User: What surface does this nanobody cover on its target, the MmcQ/YjbR family DNA-binding protein from an Acidimicrobiia bacterium?

Target: MTIESRRQRLIELAESLPEVTVEPGGDDNDHLGLSVRDRRFGWYLEDHHDDGVIALTCKAPPGVNTELADADPDRFFIPSYTGPRGWIGVRLDLNEVDWDHIDHLLEDAYRLTAPKSLVTQMEDNRPLP

Starting nanobody: QVQLVESGGGLVQAGGSLRLSCAASERTKPSLYMGWFRQAPGKEREFVAAISWTGGLIDYADSVKGRFTISRDNNKNTISLQMNSLKPEDTAVYYCAAQYYFLGLVLESRVVHWGQGTQVTVSS

Predicted complex (target, then binder):
């Protein structure tokens, strides 16, 4: 999959959540900010430097960021600025990306951020397995 | 395709103990909680216990807390449930499950892999 198709897949997952906005941001507008009701819950990062790292960072439940980074440090990392506040980073530039897990990470970040009424709306719209 | 296979079920008298095991057919993703649900006849399936890859996050249903202990051996791709002080109310089919992390909660709708189930019967 190309970088653009991974960006598109992330945007589609984020925009499936009620009232999520996806906006350019960061120093060089090389990030996408994920927000609901003007509260940021995630960032899509596209590093245009030589490394070419692509990642999602987002809010996580207490202890989950540390657990994931310890369990799979090649895929998950603690973001330098947001990590102390409980955010998790997940690489999107690896050969295989677990998009089902990305969807669940975004859902959890949304639940931690969005008003209760929107969370209820999201739950009513999500199909059961 | 990951397959989960439970073992260790059976018939035991009240107050007794059993140890359930769940083997995965291949190494599961470190991003998954592994755990146990159970379903008694005529009841909805309910959460029992879950453990994270490193063991840093462990959760139990209130009804089993202090009596059941979950453990995980990633080298053998197994999880275990030590069930002590068993009661007739613990009688159920026990299912091994893998799910994504979720807000300190374990939800059946988040389970991505189910086992076939193993019967536990606790006689009075």
């Amino acid at each position: 999959m190309t970088i653009e198709s991974r960006r598109q897949r992330l945007i589609e997952l984020a925009e499936s959540l009620p009232e999520v906005t996806v906006e350019p941001g960061g120093d060089d507008n090389d990030h996408l900010g994920l927000s609901v009701r003007d509260r940021r819950f995630g960032w899509y990062l596209e590093d245009h430097h030589d490394d070419g790292v692509i990642a999602l960072t987002c809010k996580a439940p207490p202890g989950v960021n540390t657990e994931l980074a310890d369990a799979d440090p090649d895929r998950f990392f603690i973001p330098s600025y947001t990590g102390p506040r409980g955010w998790i980073g997940v690489r999107l530039d690896l050969n295989e990306v677990d998009w089902d897990h990305i969807d669940h990470l975004l859902e959890d970040a949304y639940r931690l951020t969005a008003p209760k009424s929107l969370v209820t709306q999201m739950e009513d719209n999500r199909p059961l397995p | 395709q990951v397959q989960l296979v439970e073992s260790g079920g059976g018939l035991v008298q009240a107050g007794g103990s059993l140890r359930l095991s769940c083997a995965a057919s291949e190494r599961t993703k470190p991003s998954l909680y592994m755990g146990w649900f159970r379903q008694a006849p005529g009841k909805e399936r309910e959460f029992v216990a879950a453990i994270s890859w490193t063991g840093g996050l462990i959760d139990y249903a209130d009804s089993v807390k202090g009596r059941f202990t979950i453990s995980r051996d990633n080298n053998k791709n197994t999880i275990s449930l030590q069930m002590n002080s068993l009661k007739p109310e613990d009688t159920a089919v026990y299912y091994c499950a893998a799910q994504y992390y979720f807000l300190g909660l374990v939800l059946e709708s988040r389970v991505v892999h189910w086992g076939q189930g193993t019967q536990v019967t606790v006689s009075s």

Expert: It covers a largely helical, acidic surface, including target E67, D70, D98, E107 and D108, with nonpolar patches at P61, V64, A71 and L112. Numbering runs sequentially along each chain, not by an antibody scheme. All structures and binding effects here are computed, not measured, and may be mistaken.

User: Each mutant is built on the current lead, initially this nanobody, and replaces it only if better. Does K to S at position 29 sacrifice binding strength?

Expert: No, predicted strength is preserved. Binder K29, in CDR1, forms a salt bridge with target D98, while serine only grazes target R75. The bridge appears dispensable.

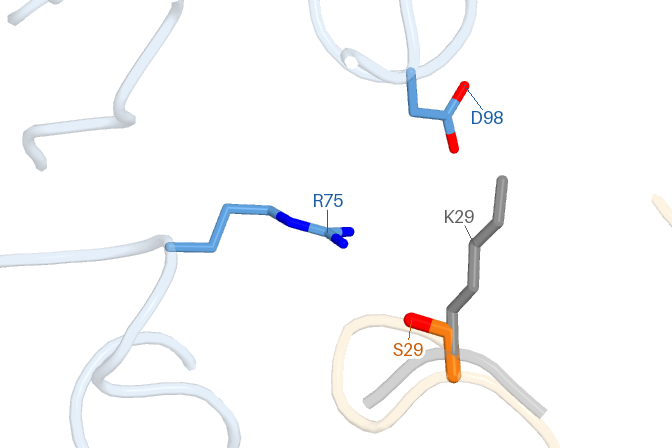
K to S at position 29, with the old side chain gray, the new one orange, and target R75 and D98 blue. These views use one predicted model apiece and draw its polar contacts as dashes; the text goes by what most predictions agree on, which may be fewer bonds.

User: Does S to R at position 52 raise, lower or preserve binding?

Expert: It lowers predicted binding sharply. This CDR2 serine hydrogen-bonds to target E67 and rests against it. The mutant has no reliable pose, but arginine may be too bulky here despite its complementary charge.

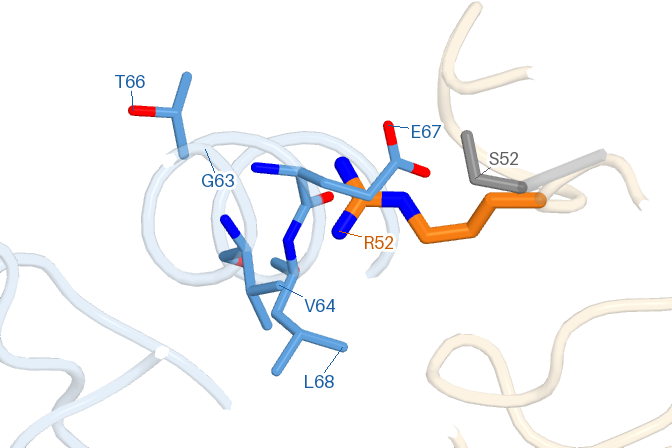
S to R at position 52, overlaid on the earlier pose beside target G63, V64, T66, E67 and L68.

User: Would S to M at position 109 be a step backward?

Expert: No, the prediction is more like standing still. This CDR3 residue trades packing against target P129 for packing against neighboring L128.

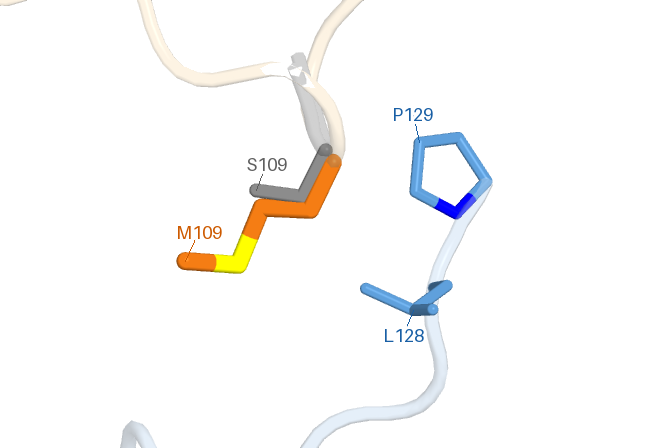
S to M at position 109, with target L128 and P129.

User: Do T to I at position 54, G to R at 55, G to P at 56 and S to N at 109 sacrifice strength?

Expert: Yes, much predicted strength is lost. Binder T54 hydrogen-bonds to target E67 through backbone and side chain. Losing its hydroxyl and two flexible glycines may disrupt CDR2, but no dependable pose emerges and no single change can be blamed.

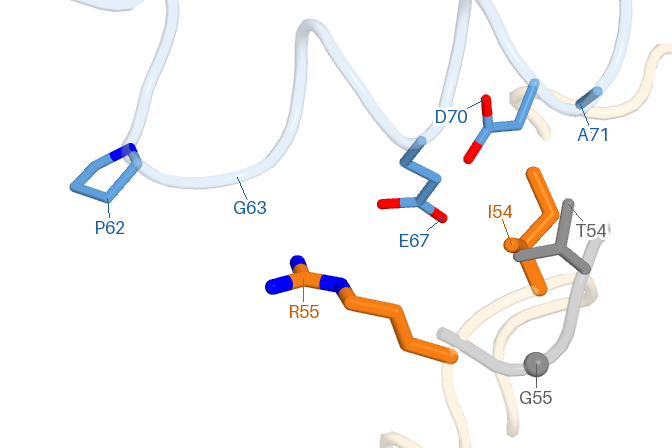
T to I at position 54 and G to R at 55, near target E67, D70 and A71.

User: Does Y to P at position 101 raise, lower or preserve binding?

Expert: It raises predicted binding greatly, and this mutant becomes the current lead. The tyrosine lies against target V64, E67 and L68, whereas proline only brushes target H101 and D108. These contacts don't explain the gain; proline may stiffen CDR3 in a useful shape.

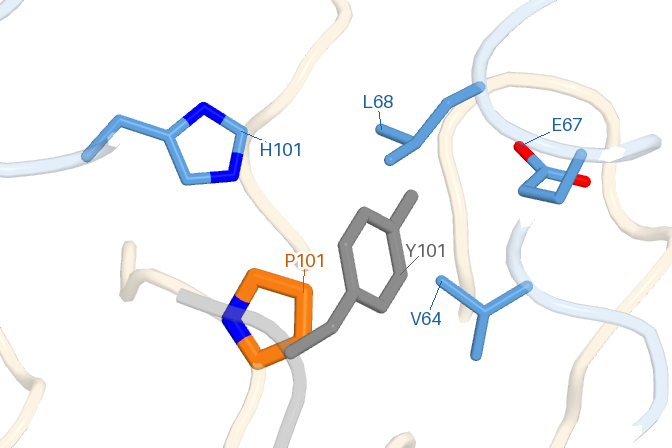
Y to P at position 101, with target V64, E67, L68 and H101.

User: Would Y to S at position 100 be a step backward?

Expert: Yes, modelled binding worsens greatly. Binder Y100, in CDR3, hydrogen-bonds to target D98 and packs against D98, D100, H101 and H104. Serine is probably too small to span that patch, and the mutant cannot be placed with confidence.

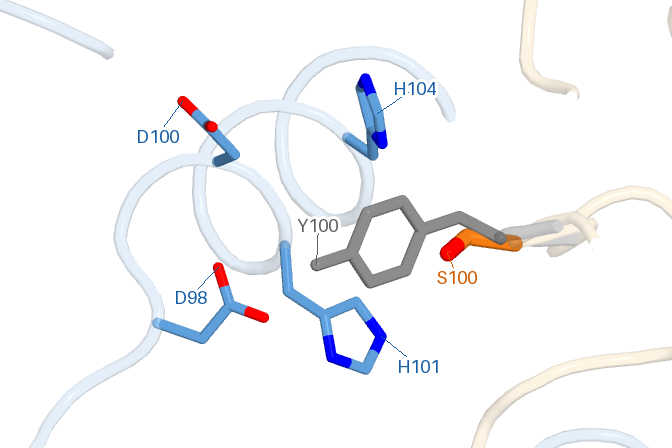
Y to S at position 100, with target D98, D100, H101 and H104.

User: Do Y to G at position 100 and S to T at 109 sacrifice strength?

Expert: Yes, the predicted loss is large. Threonine still meets target P129, but glycine holds none of the tyrosine's contacts. The binder shifts, its L105 reaching target R111 while CDR1 loses target D72, F76 and D98. The missing ring is the likelier cause.

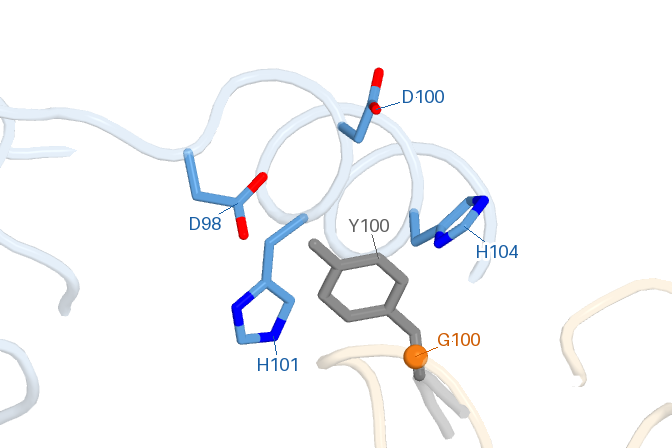
Y to G at position 100, with target D98, D100, H101 and H104.

User: Take L to K at position 103, G to Y at 104, S to R at 109 and R to K at 110. Does binding rise, fall or hold?

Expert: Predicted binding falls steeply, leaving no trustworthy pose. In the current lead, L103 nestles against target P61, D108, R111 and L112, and binder R110 forms salt bridges with target E107 and D108. Disturbing either could be costly, though these CDR3 changes aren't separated.

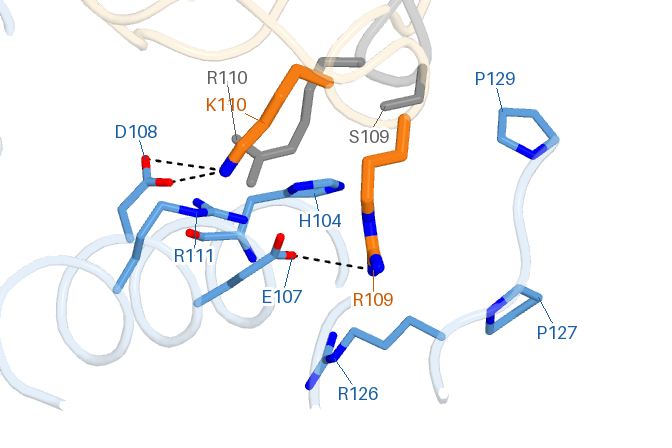
R to K at position 110 and S to R at 109, near target H104, E107, D108, R111 and P129.

User: Would T to N at position 54 with L to F at 103 be a step backward?

Expert: Yes, binding is expected to worsen. Asparagine hydrogen-bonds to target D70 instead of E67, and binder W53 also loses its backbone bond to E67. Phenylalanine keeps leucine's packing partners but drops a backbone hydrogen bond to target D108. Either change could be responsible.

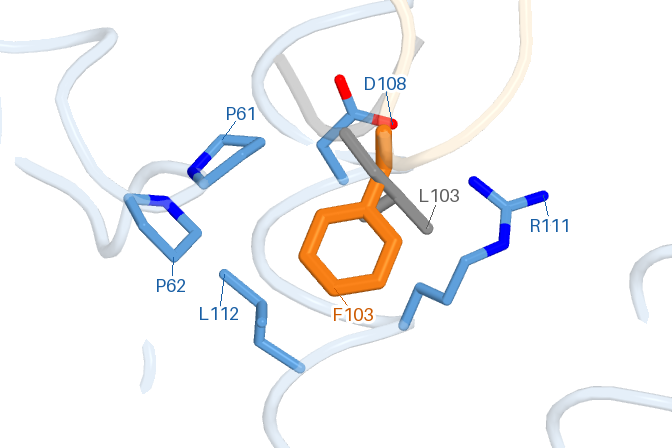
L to F at position 103, with target P61, D108, R111 and L112.

User: Do K to S at position 29 and Y to E at 33 sacrifice strength?

Expert: Yes, computed strength drops sharply. The bridge to target D98 goes, as do binder Y33's light touch on target V64 and binder L103's backbone bond to target D108. Since the serine was harmless earlier, suspicion falls on placing glutamate near an acidic surface.

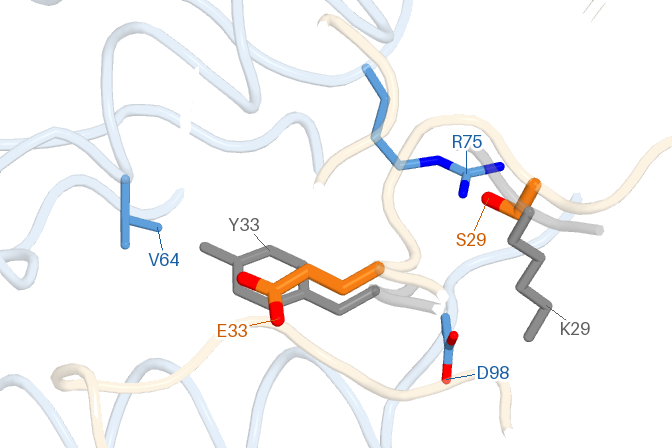
K to S at position 29 and Y to E at 33, with target V64, R75 and D98.

User: Do G to K at position 56 and Y to H at 100 raise, lower or preserve binding?

Expert: They lower predicted binding greatly. Lysine gains a salt bridge to target D70, but histidine keeps only target H101 and H104, losing D98 and D100. Binder R110 also loses its hydrogen bond to target H104. This again suggests that the tyrosine matters.

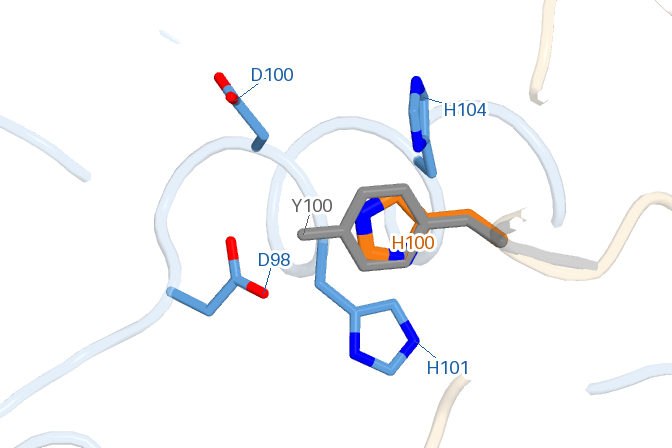
Y to H at position 100, with target D98, D100, H101 and H104.

User: Would Y to F at position 33 with G to R at 56 be a step backward?

Expert: No, it is a predicted step forward, and both changes join the current lead. Where glycine scarcely reaches target E67, arginine forms salt bridges with E67 and D70, while phenylalanine grazes E67. The bridges may outweigh the packing lost by binder T54 (target D70 and A71) and binder F102 (target R111), though neither change is tested alone.

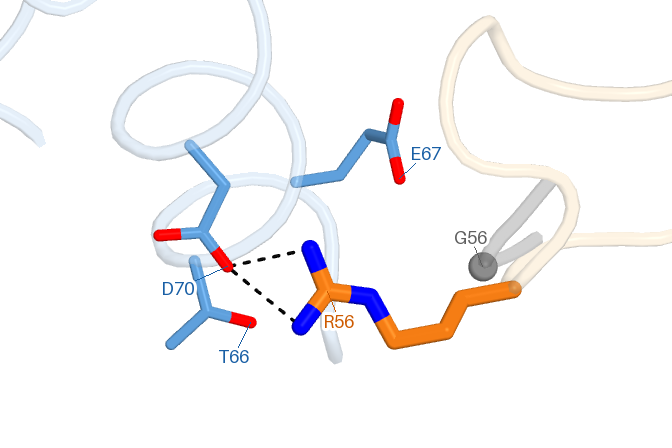
G to R at position 56, with target T66, E67 and D70.

User: Does F to G at position 102 sacrifice strength?

Expert: No, modelled strength holds. Either residue only skims target P61 and D108, so the ring seems expendable. Binder F33 and T54 gain packing against target E67 and A71, respectively.

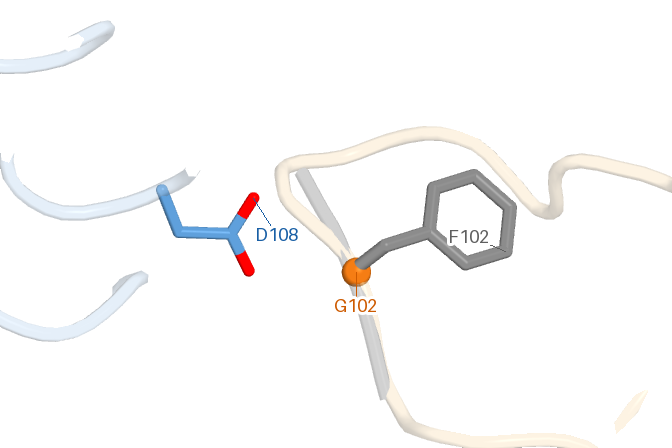
F to G at position 102, with target D108.

User: Does S to D at position 109 raise, lower or preserve binding?

Expert: It preserves predicted binding. Packing against target P129 gives way to a salt bridge with R126. Binder T54 regains target A71 and binder R56 hydrogen-bonds to target T66's backbone, yet no clear benefit follows.

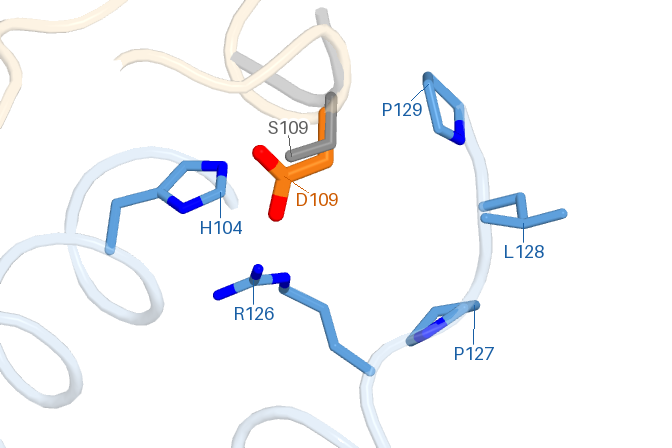
S to D at position 109, near target R126 and P129.

User: Would P to L at position 30 be a step backward?

Expert: Yes, predicted binding worsens greatly. Proline sits against target A71, while leucine finds no lasting contact, although binder F102 regains target R111. Proline's compact ring may both fit this spot and shape CDR1.

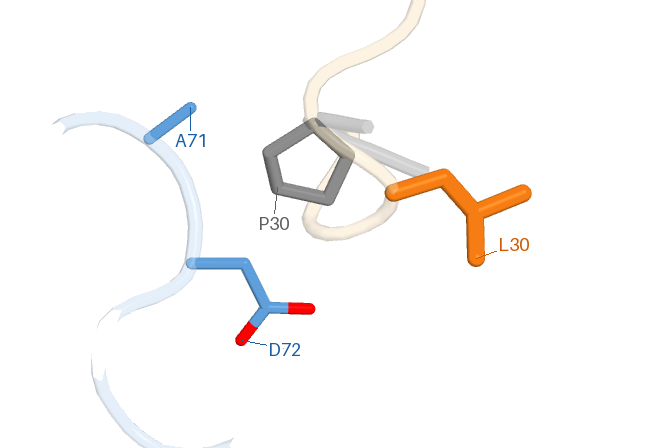
P to L at position 30, with target A71 and D72.

User: Do K to S at position 29 and F to G at 102 sacrifice strength?

Expert: No, expected strength is preserved. The bridge to target D98 disappears, glycine stays at the fringe of the interface, and binder F33 settles against target E67.

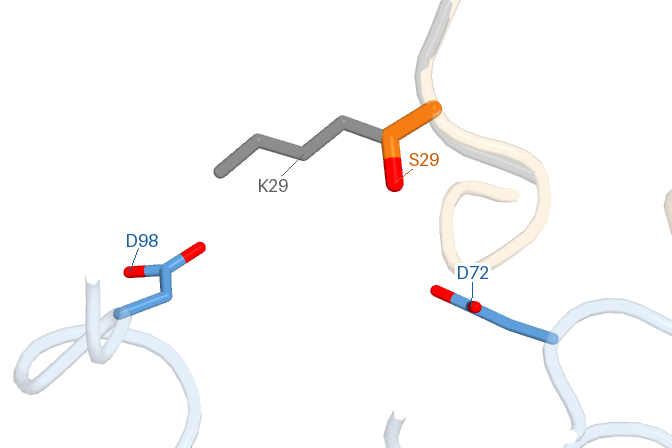
K to S at position 29, with target D72 and D98.

User: Take K to S at position 29, Q to F at 99, F to G at 102 and L to R at 105. Does binding rise, fall or hold?

Expert: Predicted binding rises, making this the current lead. The changes at 29 and 102 are neutral together, which points to binder F99, R105 or the combination. Neither position steadily touches the target before or after, so the effect may be indirect: binder T54 and P101 gain packing against target A71 and V64, respectively.

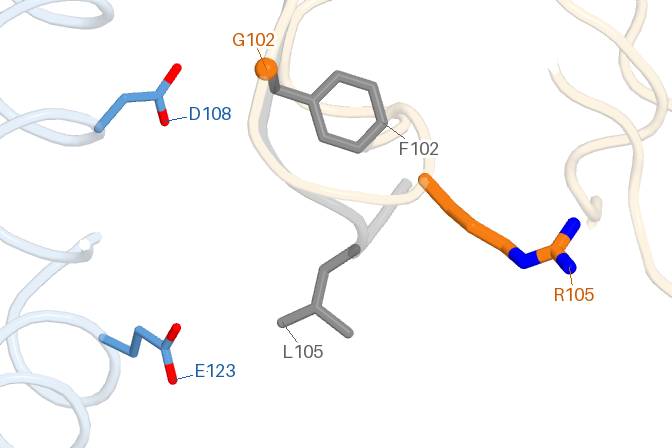
F to G at position 102 and L to R at 105, with target D108 and E123.

User: Would S to Q at position 52 be a step backward?

Expert: Yes, computed binding is far worse. Glutamine still touches target E67 but loses the hydrogen bond, and binder R105 comes near the like-charged target R111. As with arginine, a longer side chain seems to fit poorly at 52.

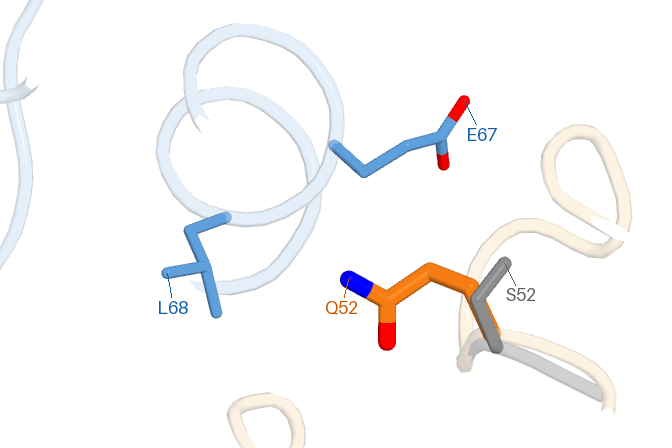
S to Q at position 52, with target E67 and L68.

User: Which design comes out best?

Expert: The current lead, which has a confidently modelled interface and is predicted to bind far better than the start. It carries K to S at position 29, Y to F at 33, G to R at 56, Q to F at 99, Y to P at 101, F to G at 102 and L to R at 105.

Its sequence: QVQLVESGGGLVQAGGSLRLSCAASERTSPSLFMGWFRQAPGKEREFVAAISWTGRLIDYADSVKGRFTISRDNNKNTISLQMNSLKPEDTAVYYCAAFYPGLGRVLESRVVHWGQGTQVTVSS

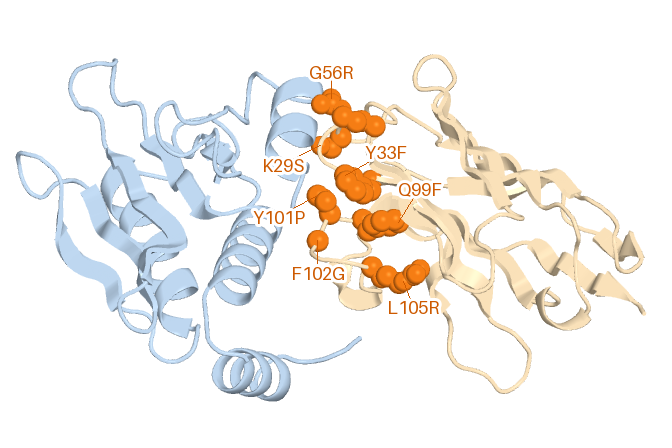
The final complex, with the target pale blue, the binder pale orange and the changed side chains as orange spheres.

User: What does this target want from a binder?

Expert: The predictions favor hydrogen bonds around target E67, supplied by the binder's small S52, its T54 and the W53 backbone. Arginine at binder 56, reaching target D70, is favored alongside phenylalanine at 33. In CDR1, proline at 30 suits target A71.

In CDR3, they favor tyrosine at 100 across the target patch from D98 to H104, and proline at 101, the clearest single gain. Leucine at 103, against target P61 and L112, and arginine at 110, pairing with target E107 and D108, look worth keeping, though neither is changed alone.

Binder positions 29, 102 and 109 are more forgiving, and a new salt bridge need not help. The predictions argue against long side chains at 52, smaller ones at 100, leucine at 30 and, less certainly, negative charge at 33.